A single threonine sits among histidine, lysine and arginine side chains on a helix of this target, a winged helix-turn-helix transcriptional regulator. It offers a binder both a methyl group to lean on and a hydroxyl to pair with, in the middle of a positively charged surface.

Target sequence: MMSDDDFDLTLFLPYLLNQAAEASSMQFQQFYKDRYGMLRTEWRVLFHLGLYGQMTARDIGFRAKMHKTKISRAVQKLSERRFVSRARDDEDRRVERLSLTAQGRAAYRDLYAVAQRYDAELTAGMTQGERHALRQLLVKLQDRGSTSGDRNSGKTAGRT

The starting design, a 64-residue minibinder: MTIDEVADEFLQEISEEEMDEMVDSLPGDPWFLDFEDIEGYEVLRWPGYVFVVDGDIVRVYKRK

A model of the two together, with the target as the first chain:
């Protein structure tokens, strides 16, 4: 059990992950903002539609871990840019499927190429072993909920 | 269209995070949210409420 004397809150892993995510993504965020007038939530929706194809807002919420209001606002903005098209389901008009237009796909491809270069530059100071380990550990943290998190999800209802 | 045409009594100012919490707690289908541009604001008409996003705050109204 970790004692109070040894615990340093600045090393609390959720805090470190948040700080690292903000710091590491800042210049990339500025790029899509300057080039397309795009907010981070809009980029995340564009990214998921480009990677996975047609999705509902619910699908995006689960994969991107985004709140439904943020998805709805992003979709509105992307539709206004003509990057995203909406199609309602013939059987249930409350079901709306989202996909990229030709213009949206072109923007996705452009930003994908930038992201590839950015990711390489971001990790250029790391060894090959460090890059591999970092990615594997981050994926492992994401997957924690799927192996033991099913039992733990019931416990989160009991804690504030 | 104007905000006065869709919104009634002003209720409170909240944060975007608080709006998200209210939407999660209110009746309605949370996955069919449709924000609109009304008078240059992002506006959500939800059962019972109208939310108007104004910079860093959200103005909450009773819905007409």
């Amino acid at each position: 059990m970790m004692s109070d004397d040894d615990f340093d809150l600045t090393l609390f892993l959720p805090y470190l992950l948040n700080q690292a995510a903000e710091a590491s993504s800042m210049q990339f965020q500025q790029f899509y903002k300057d080039r397309y007038g795009m907010l981070r939530t809009e980029w995340r929706v564009l990214f998921h539609l480009g990677l996975y194809g047609q999705m509902t807002a619910r699908d995006i919420g689960f994969r991107a871990k985004m709140h439904k209001t943020k998805i709805s606002r992003a979709v509105q903005k992307l539709s206004e840019r003509r990057f995203v098209s909406r199609a309602r389901d013939d059987e249930d008009r409350r079901v709306e499927r989202l996909s990229l237009t030709a213009q949206g796909r072109a923007a996705y491809r452009d930003l994908y190429a930038v992201a590839q270069r950015y990711d390489a530059e971001l990790t250029a100071g790391m060894t090959q072993g460090e890059r591999h380990a970092l990615r594997q550990l981050l994926v492992k943290l994401q997957d924690r909920g799927s192996t033991s998190g099913d039992r733990n999800s019931g416990k989160t209802a009991g804690r504030t | 269209m104007t905000i006065d045409e869709v919104a009634d009594e002003f209720l409170q100012e909240i944060s975007e995070e608080e709006m998200d919490e209210m939407v999660d707690s209110l009746p309605g289908d949370p996955w069919f949210l449709d924000f609109e541009d009304i008078e240059g604001y992002e506006v959500l008409r939800w059962p019972g409420y109208v939310f108007v996003v104004d910079g860093d705050i959200v103005r909450v109204y009773k819905r007409k």

That threonine is the target's Thr69. The binder's first helix meets it with Asp20 and Val23, and the following loop adds Leu33 and Phe35. Nearby, binder acids form salt bridges with target Lys68, Lys70, Arg73, Arg86 and Arg88. Throughout, residues numbered 57 or higher are the target's, and lower numbers are the binder's.

Structures and outcomes here are computed, not measured, with each mutation's effect inferred from how a predicted interface scores. Each variant is built on and compared with the reference, the best design so far.

What happens when binder aspartate 20 goes to threonine and phenylalanine 32 to glutamate?

Result: The variant scores below the starting design and has no reliable modelled pose. Threonine cannot keep Asp20's salt bridge to target Lys70, and glutamate removes the ring lying against Arg94 and Val95. Either loss could be responsible.

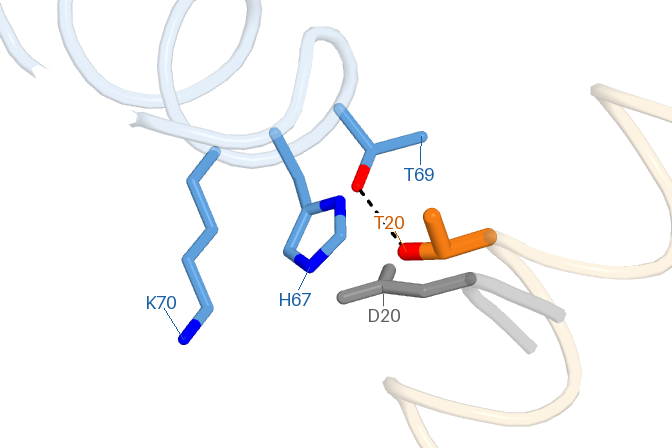
Aspartate 20 to threonine, with the old side chain gray, the new one orange, and target His67, Thr69 and Lys70 blue. In every panel, a dashed line is a polar contact in that particular model; the text goes by what most predictions agree on, which may be fewer bonds.

How about aspartate 20 to histidine with glutamate 42 to histidine?

Result: Predicted affinity falls, and the binder's placement becomes uncertain. The two acids pair with target Lys70 and Arg73 respectively, and histidine, being mostly neutral, probably replaces those attractions poorly.

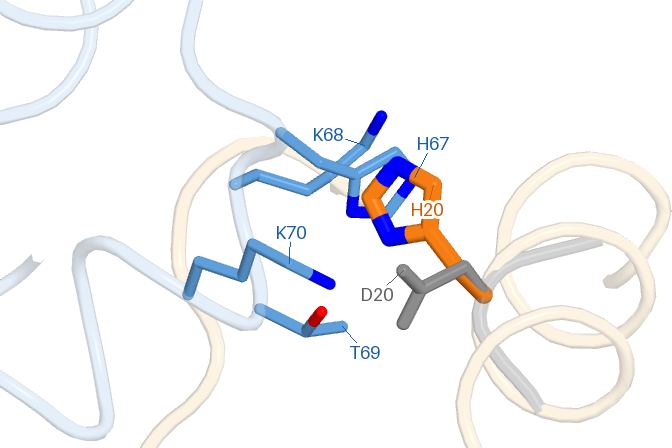
Aspartate 20 to histidine, overlaid on the reference pose near target His67, Lys68, Thr69 and Lys70.

What do proline 30 to leucine and glutamate 42 to lysine do?

Result: The pair is inferior by the score, with no clear binding arrangement. Pro30 rests against target Lys68 in the reference. Lysine at 42 would turn a salt bridge with Arg73 into a repulsion, a plausible cause, though the loop mutation may contribute.

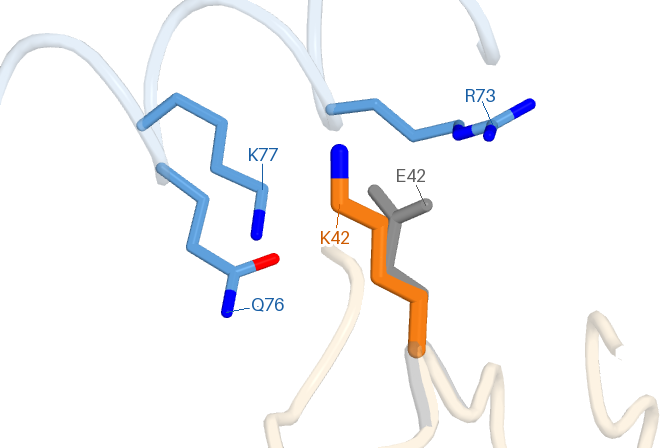
Glutamate 42 to lysine, overlaid on the reference pose near target Arg73, Gln76 and Lys77.

How does aspartate 29 to asparagine fare alone?

Result: It is predicted to destabilize the complex, leaving the pose unresolved. Asp29 only grazes target Arg94, so direct contacts explain little. Its charge may help at a distance, or it may shape the binder's loop.

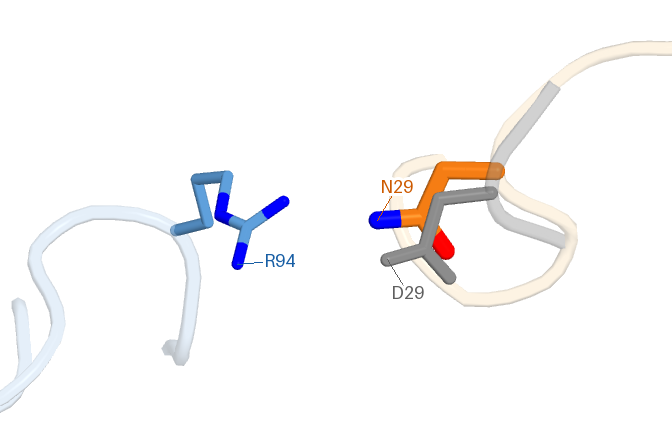
Aspartate 29 to asparagine beside target Arg94.

What follows from proline 30 to aspartate with phenylalanine 32 to glutamine?

Result: Predicted affinity rises, and this variant becomes the reference. Both new loop residues touch the target less, just brushing Lys68 and Arg94, but binder Phe35 gains a backbone hydrogen bond with Ser72. The loop may settle differently, and an extra acid may suit the basic surface.

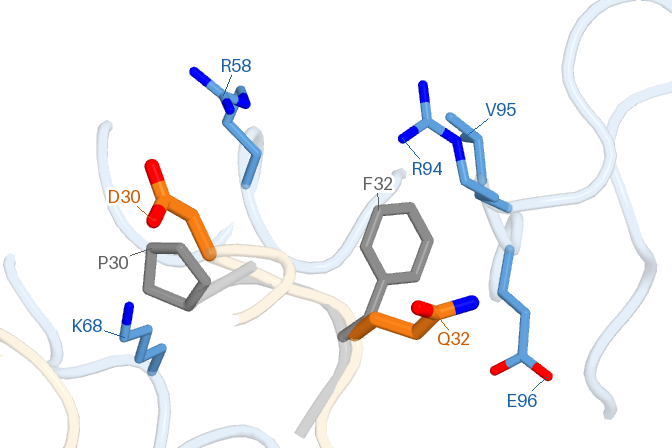
Phenylalanine 32 to glutamine and proline 30 to aspartate, with target Arg58, Lys68, Arg94, Val95 and Glu96.

What about leucine 33 to histidine, in the same loop?

Result: This is expected to be a weaker binder, and it cannot be placed with confidence. Leu33 nestles against target Lys68, Thr69 and Ser72. A flat, polar ring probably fits that patch less well than a branched hydrocarbon does.

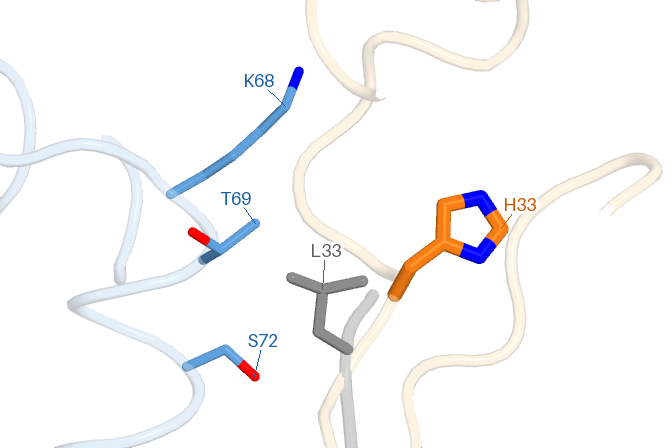
Leucine 33 to histidine beside target Lys68, Thr69 and Ser72.

How does the first helix take methionine 19 to phenylalanine and aspartate 20 to glutamate?

Result: The variant is superior by the score, and both mutations carry forward. Phe19 lies against target Thr69, which methionine hardly reaches. Glu20 gives up aspartate's contacts with Thr69 but keeps the Lys70 salt bridge and adds a backbone hydrogen bond with His67. Either mutation may supply the gain, which comes despite Phe35 losing its bond with Ser72.

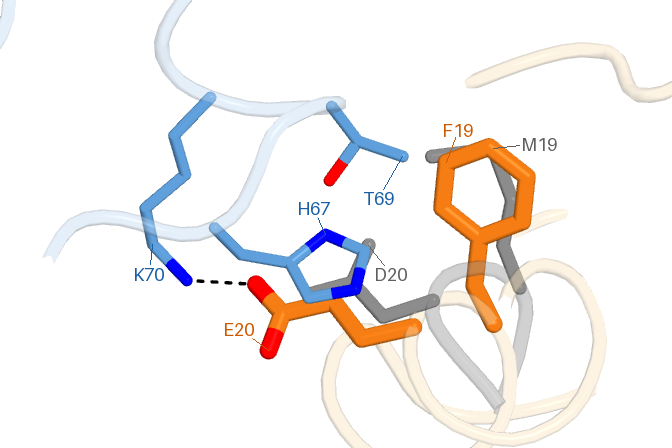
Aspartate 20 to glutamate and methionine 19 to phenylalanine, with target His67, Thr69 and Lys70.

What is the effect of valine 23 to tyrosine plus leucine 33 to glutamine?

Result: Predicted affinity falls sharply, and no dependable pose emerges. Both original side chains make nonpolar contact with target Thr69. Tyrosine may be too bulky there, glutamine too polar, or both.

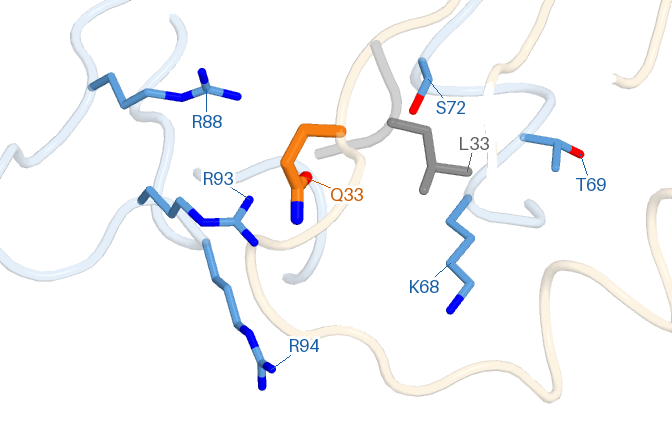
Leucine 33 to glutamine, overlaid on the reference pose with target residues including Lys68, Thr69 and Ser72.

And glutamine 32 to tyrosine with glutamate 42 to glutamine?

Result: Together they are predicted to stabilize the complex, giving a new reference. Gln32 hydrogen-bonds to the target backbone from Arg93 to Glu96, whereas Tyr32 spreads across Ala57, Ser72, Val75, Arg86 and Glu96 and hydrogen-bonds to Arg86. On the binder's third strand, Gln42 trades the Arg73 salt bridge for hydrogen bonds with Arg73 and Gln76, and also reaches Lys77. Broader contact at either position could explain the outcome.

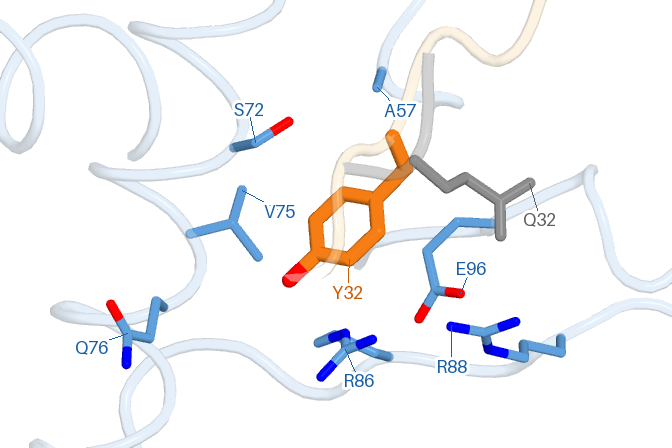
Glutamine 32 to tyrosine among target Ala57, Ser72, Val75, Gln76, Arg86, Arg88 and Glu96.

What does proline 27 to alanine do at the end of the first helix?

Result: It scores above the reference and is kept. Proline has no steady target contact and alanine only skims Lys68, so the benefit looks indirect, perhaps from a less constrained backbone. Binder Val23 now touches Lys68, Gly28 gains a backbone hydrogen bond with it, and Trp31 pairs backbone to backbone with Arg94. In exchange, Trp31 leaves Ile71, and Tyr32 leaves Ala57 and Ser72.

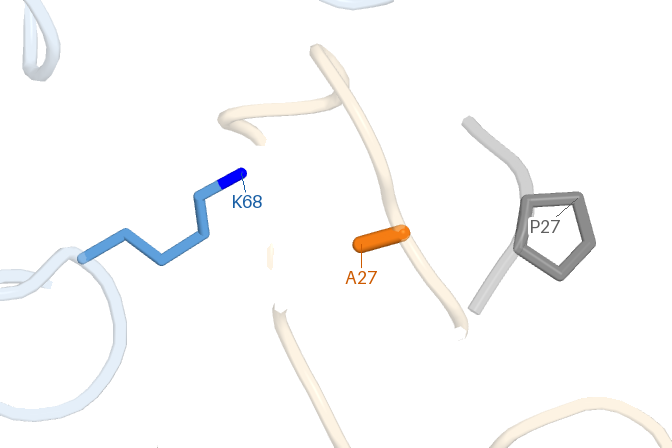
Proline 27 to alanine near target Lys68, with the old binder overlaid on the new pose.

Where do glutamate 20 to aspartate and phenylalanine 35 to alanine lead?

Result: The variant is far inferior by the score. Asp20 keeps glutamate's contacts and adds a hydrogen bond to target Thr69. Phe35, however, spans Thr69, Ser72, Arg73 and Gln76, while alanine reaches only Gln76. The missing ring is the likelier cause, although the pair does not isolate it.

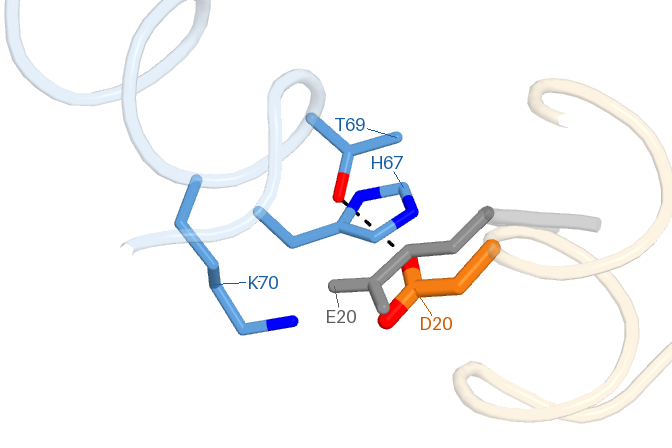
Glutamate 20 to aspartate beside target His67, Thr69 and Lys70.

What comes of aspartate 30 to arginine with glutamate 36 to asparagine?

Result: Predicted affinity is about unchanged, so the reference stays. Arg30 loses contact with target Arg94 but keeps the backbone hydrogen bond with Lys68, and residue 36 scarcely meets Gln76 in either form. Evidently the prediction does not depend on every binder acid.

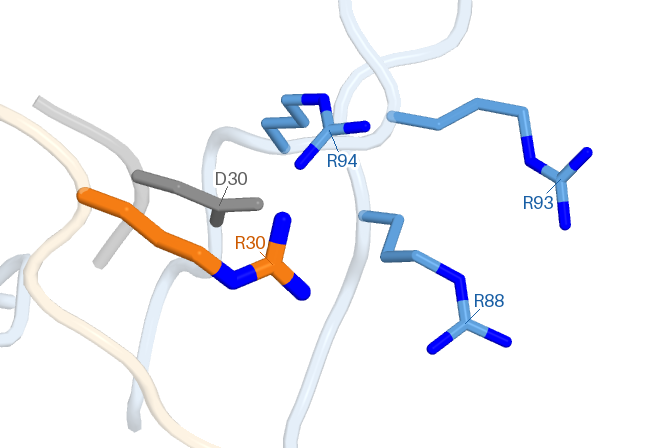
Aspartate 30 to arginine near target Arg88, Arg93 and Arg94.

How do tryptophan 31 to glutamate and glutamine 42 to aspartate compare with the reference?

Result: They score far below it, despite new salt bridges from Glu31 to target Arg94 and from Asp42 to Arg73 and Lys77. Gone are tryptophan's contacts with Ala57, Arg58, Gly61 and Lys68, along with glutamine's hydrogen bonds. Charge pairing apparently cannot make up for that close fit.

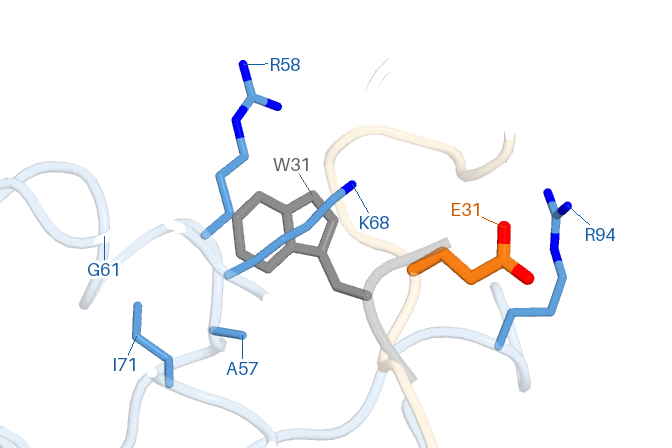
Tryptophan 31 to glutamate among target Ala57, Arg58, Gly61, Lys68, Ile71 and Arg94.

What if leucine 33 goes to lysine and glutamine 42 to glutamate?

Result: A much weaker binder is expected, with no trustworthy pose. Glu42 pairs with target Arg73 in earlier references, so suspicion falls on Lys33, which would put a positive charge where leucine rests against Lys68.

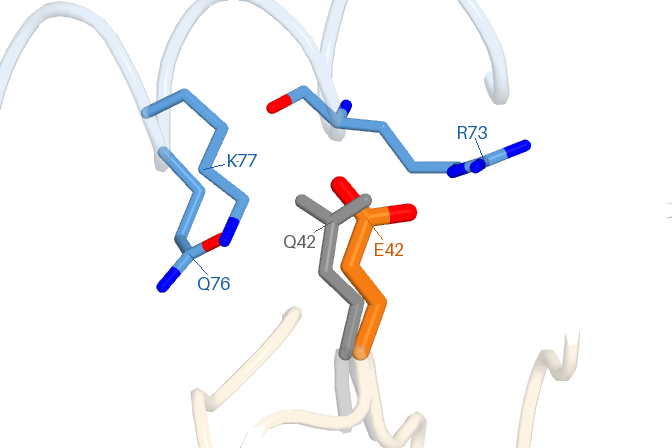
Glutamine 42 to glutamate, overlaid on the reference pose near target Arg73, Gln76 and Lys77.

How about glutamate 16 to lysine alongside aspartate 29 to asparagine?

Result: The pair is predicted to destabilize the complex greatly, and the binder's position is unclear. Glu16 bridges target Lys70 and Arg73, both of which would repel lysine. Since Asn29 alone lowers the score of the starting design, the charge reversal may be only part of the cause.

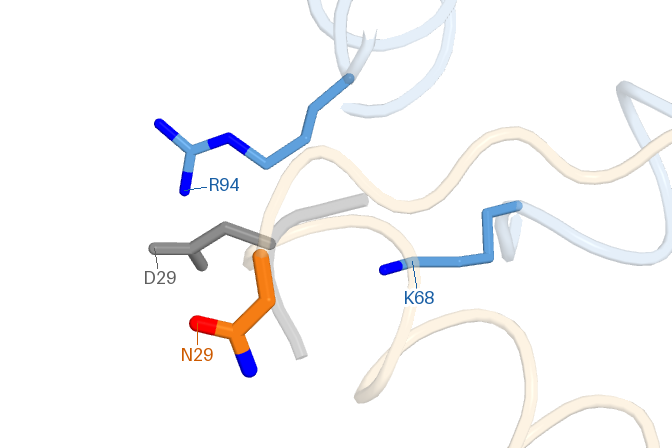
Aspartate 29 to asparagine, overlaid on the reference pose near target Lys68 and Arg94.

How does the loop respond to glycine 28 to tryptophan and tryptophan 31 to glutamine?

Result: Predicted affinity falls steeply, without a settled pose. Gly28 makes a backbone hydrogen bond with target Lys68, and a bulky replacement may distort the loop there. Glutamine at 31, meanwhile, probably cannot cover the surface around Ala57 and Gly61 as tryptophan does.

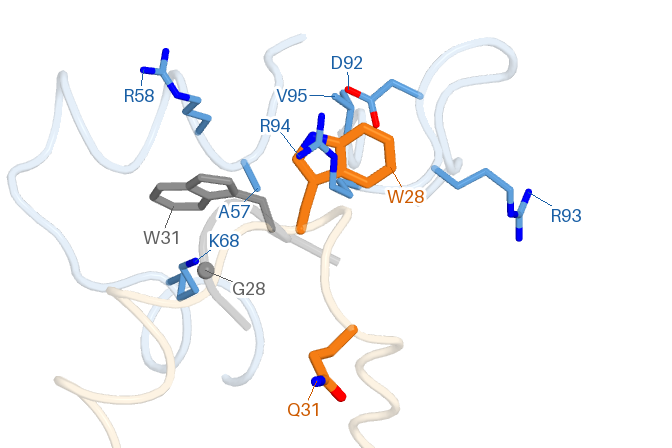
Tryptophan 31 to glutamine and glycine 28 to tryptophan, overlaid on the reference pose with target residues including Ala57, Arg58, Lys68 and Arg94.

What do phenylalanine 19 to methionine and aspartate 30 to leucine bring?

Result: This variant scores far below the reference, and its binding geometry is uncertain. It removes the ring on target Thr69 and the acid beside Arg94. Earlier references manage with Met19, and position 30 can accommodate arginine, so the contacts do not explain the size of the drop.

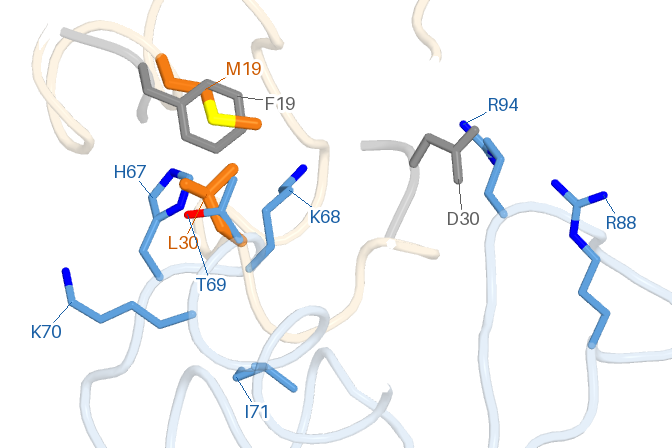
Aspartate 30 to leucine and phenylalanine 19 to methionine, overlaid on the reference pose with target residues including Lys68, Thr69 and Arg94.

What happens with aspartate 30 to valine and phenylalanine 35 to histidine?

Result: The variant is inferior by the score. Val30 keeps the backbone bond with target Lys68 but loses Arg94, as does binder Trp31. His35 hydrogen-bonds to Ser72 and still lies against Arg73 and Gln76, but no longer covers Thr69. Either set of lost contacts may matter.

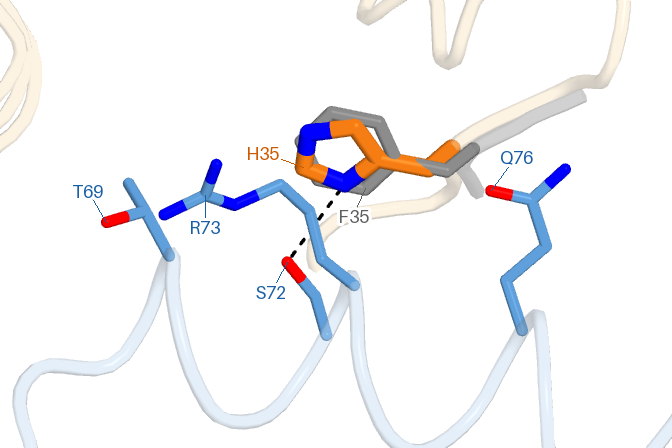
Phenylalanine 35 to histidine beside target Thr69, Ser72, Arg73 and Gln76.

The best design overall is the reference established by proline 27 to alanine. Relative to the start, it also carries methionine 19 to phenylalanine, aspartate 20 to glutamate, proline 30 to aspartate, phenylalanine 32 to tyrosine and glutamate 42 to glutamine. It scores far above the starting design, and its interface is predicted with confidence.

Final sequence: MTIDEVADEFLQEISEEEFEEMVDSLAGDDWYLDFEDIEGYQVLRWPGYVFVVDGDIVRVYKRK

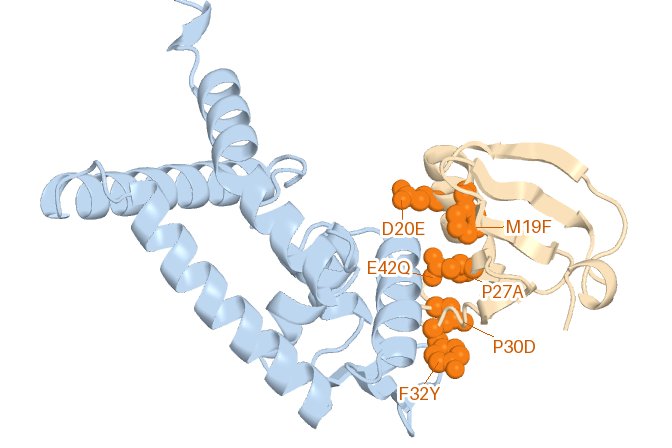
The whole final complex, with the target pale blue, the binder pale orange, and side chains that differ from the start as orange spheres.

For this target, the predictions favor a nonpolar core bordered by well-placed acids. Binder Phe19, Val23, Leu33 and Phe35 surround target Thr69, while Trp31 covers Ala57, Arg58, Gly61 and Lys68. That suggests aliphatic side chains at 23 and 33 and large aromatic rings at 19, 31 and 35, though only position 33 is tested alone.

Around the core, the favored design has glutamates at 16 and 20 facing target Lys70, with Glu16 also reaching Arg73, and aspartate at 34 paired with Arg86. Tyr32 lies against Arg88 and Glu96, and Gln42 supplies hydrogen bonds to Arg73 and Gln76. Alanine at 27 and aspartate at 29 are preferred despite minimal contact, and Gly28 seems best left small.

The predictions argue against polar replacements for Leu33, shrinking the rings at 31 or 35, and lysine at 16, 33 or 42. Even on so basic a surface, they favor keeping close packing and hydrogen bonds over trading them for more salt bridges.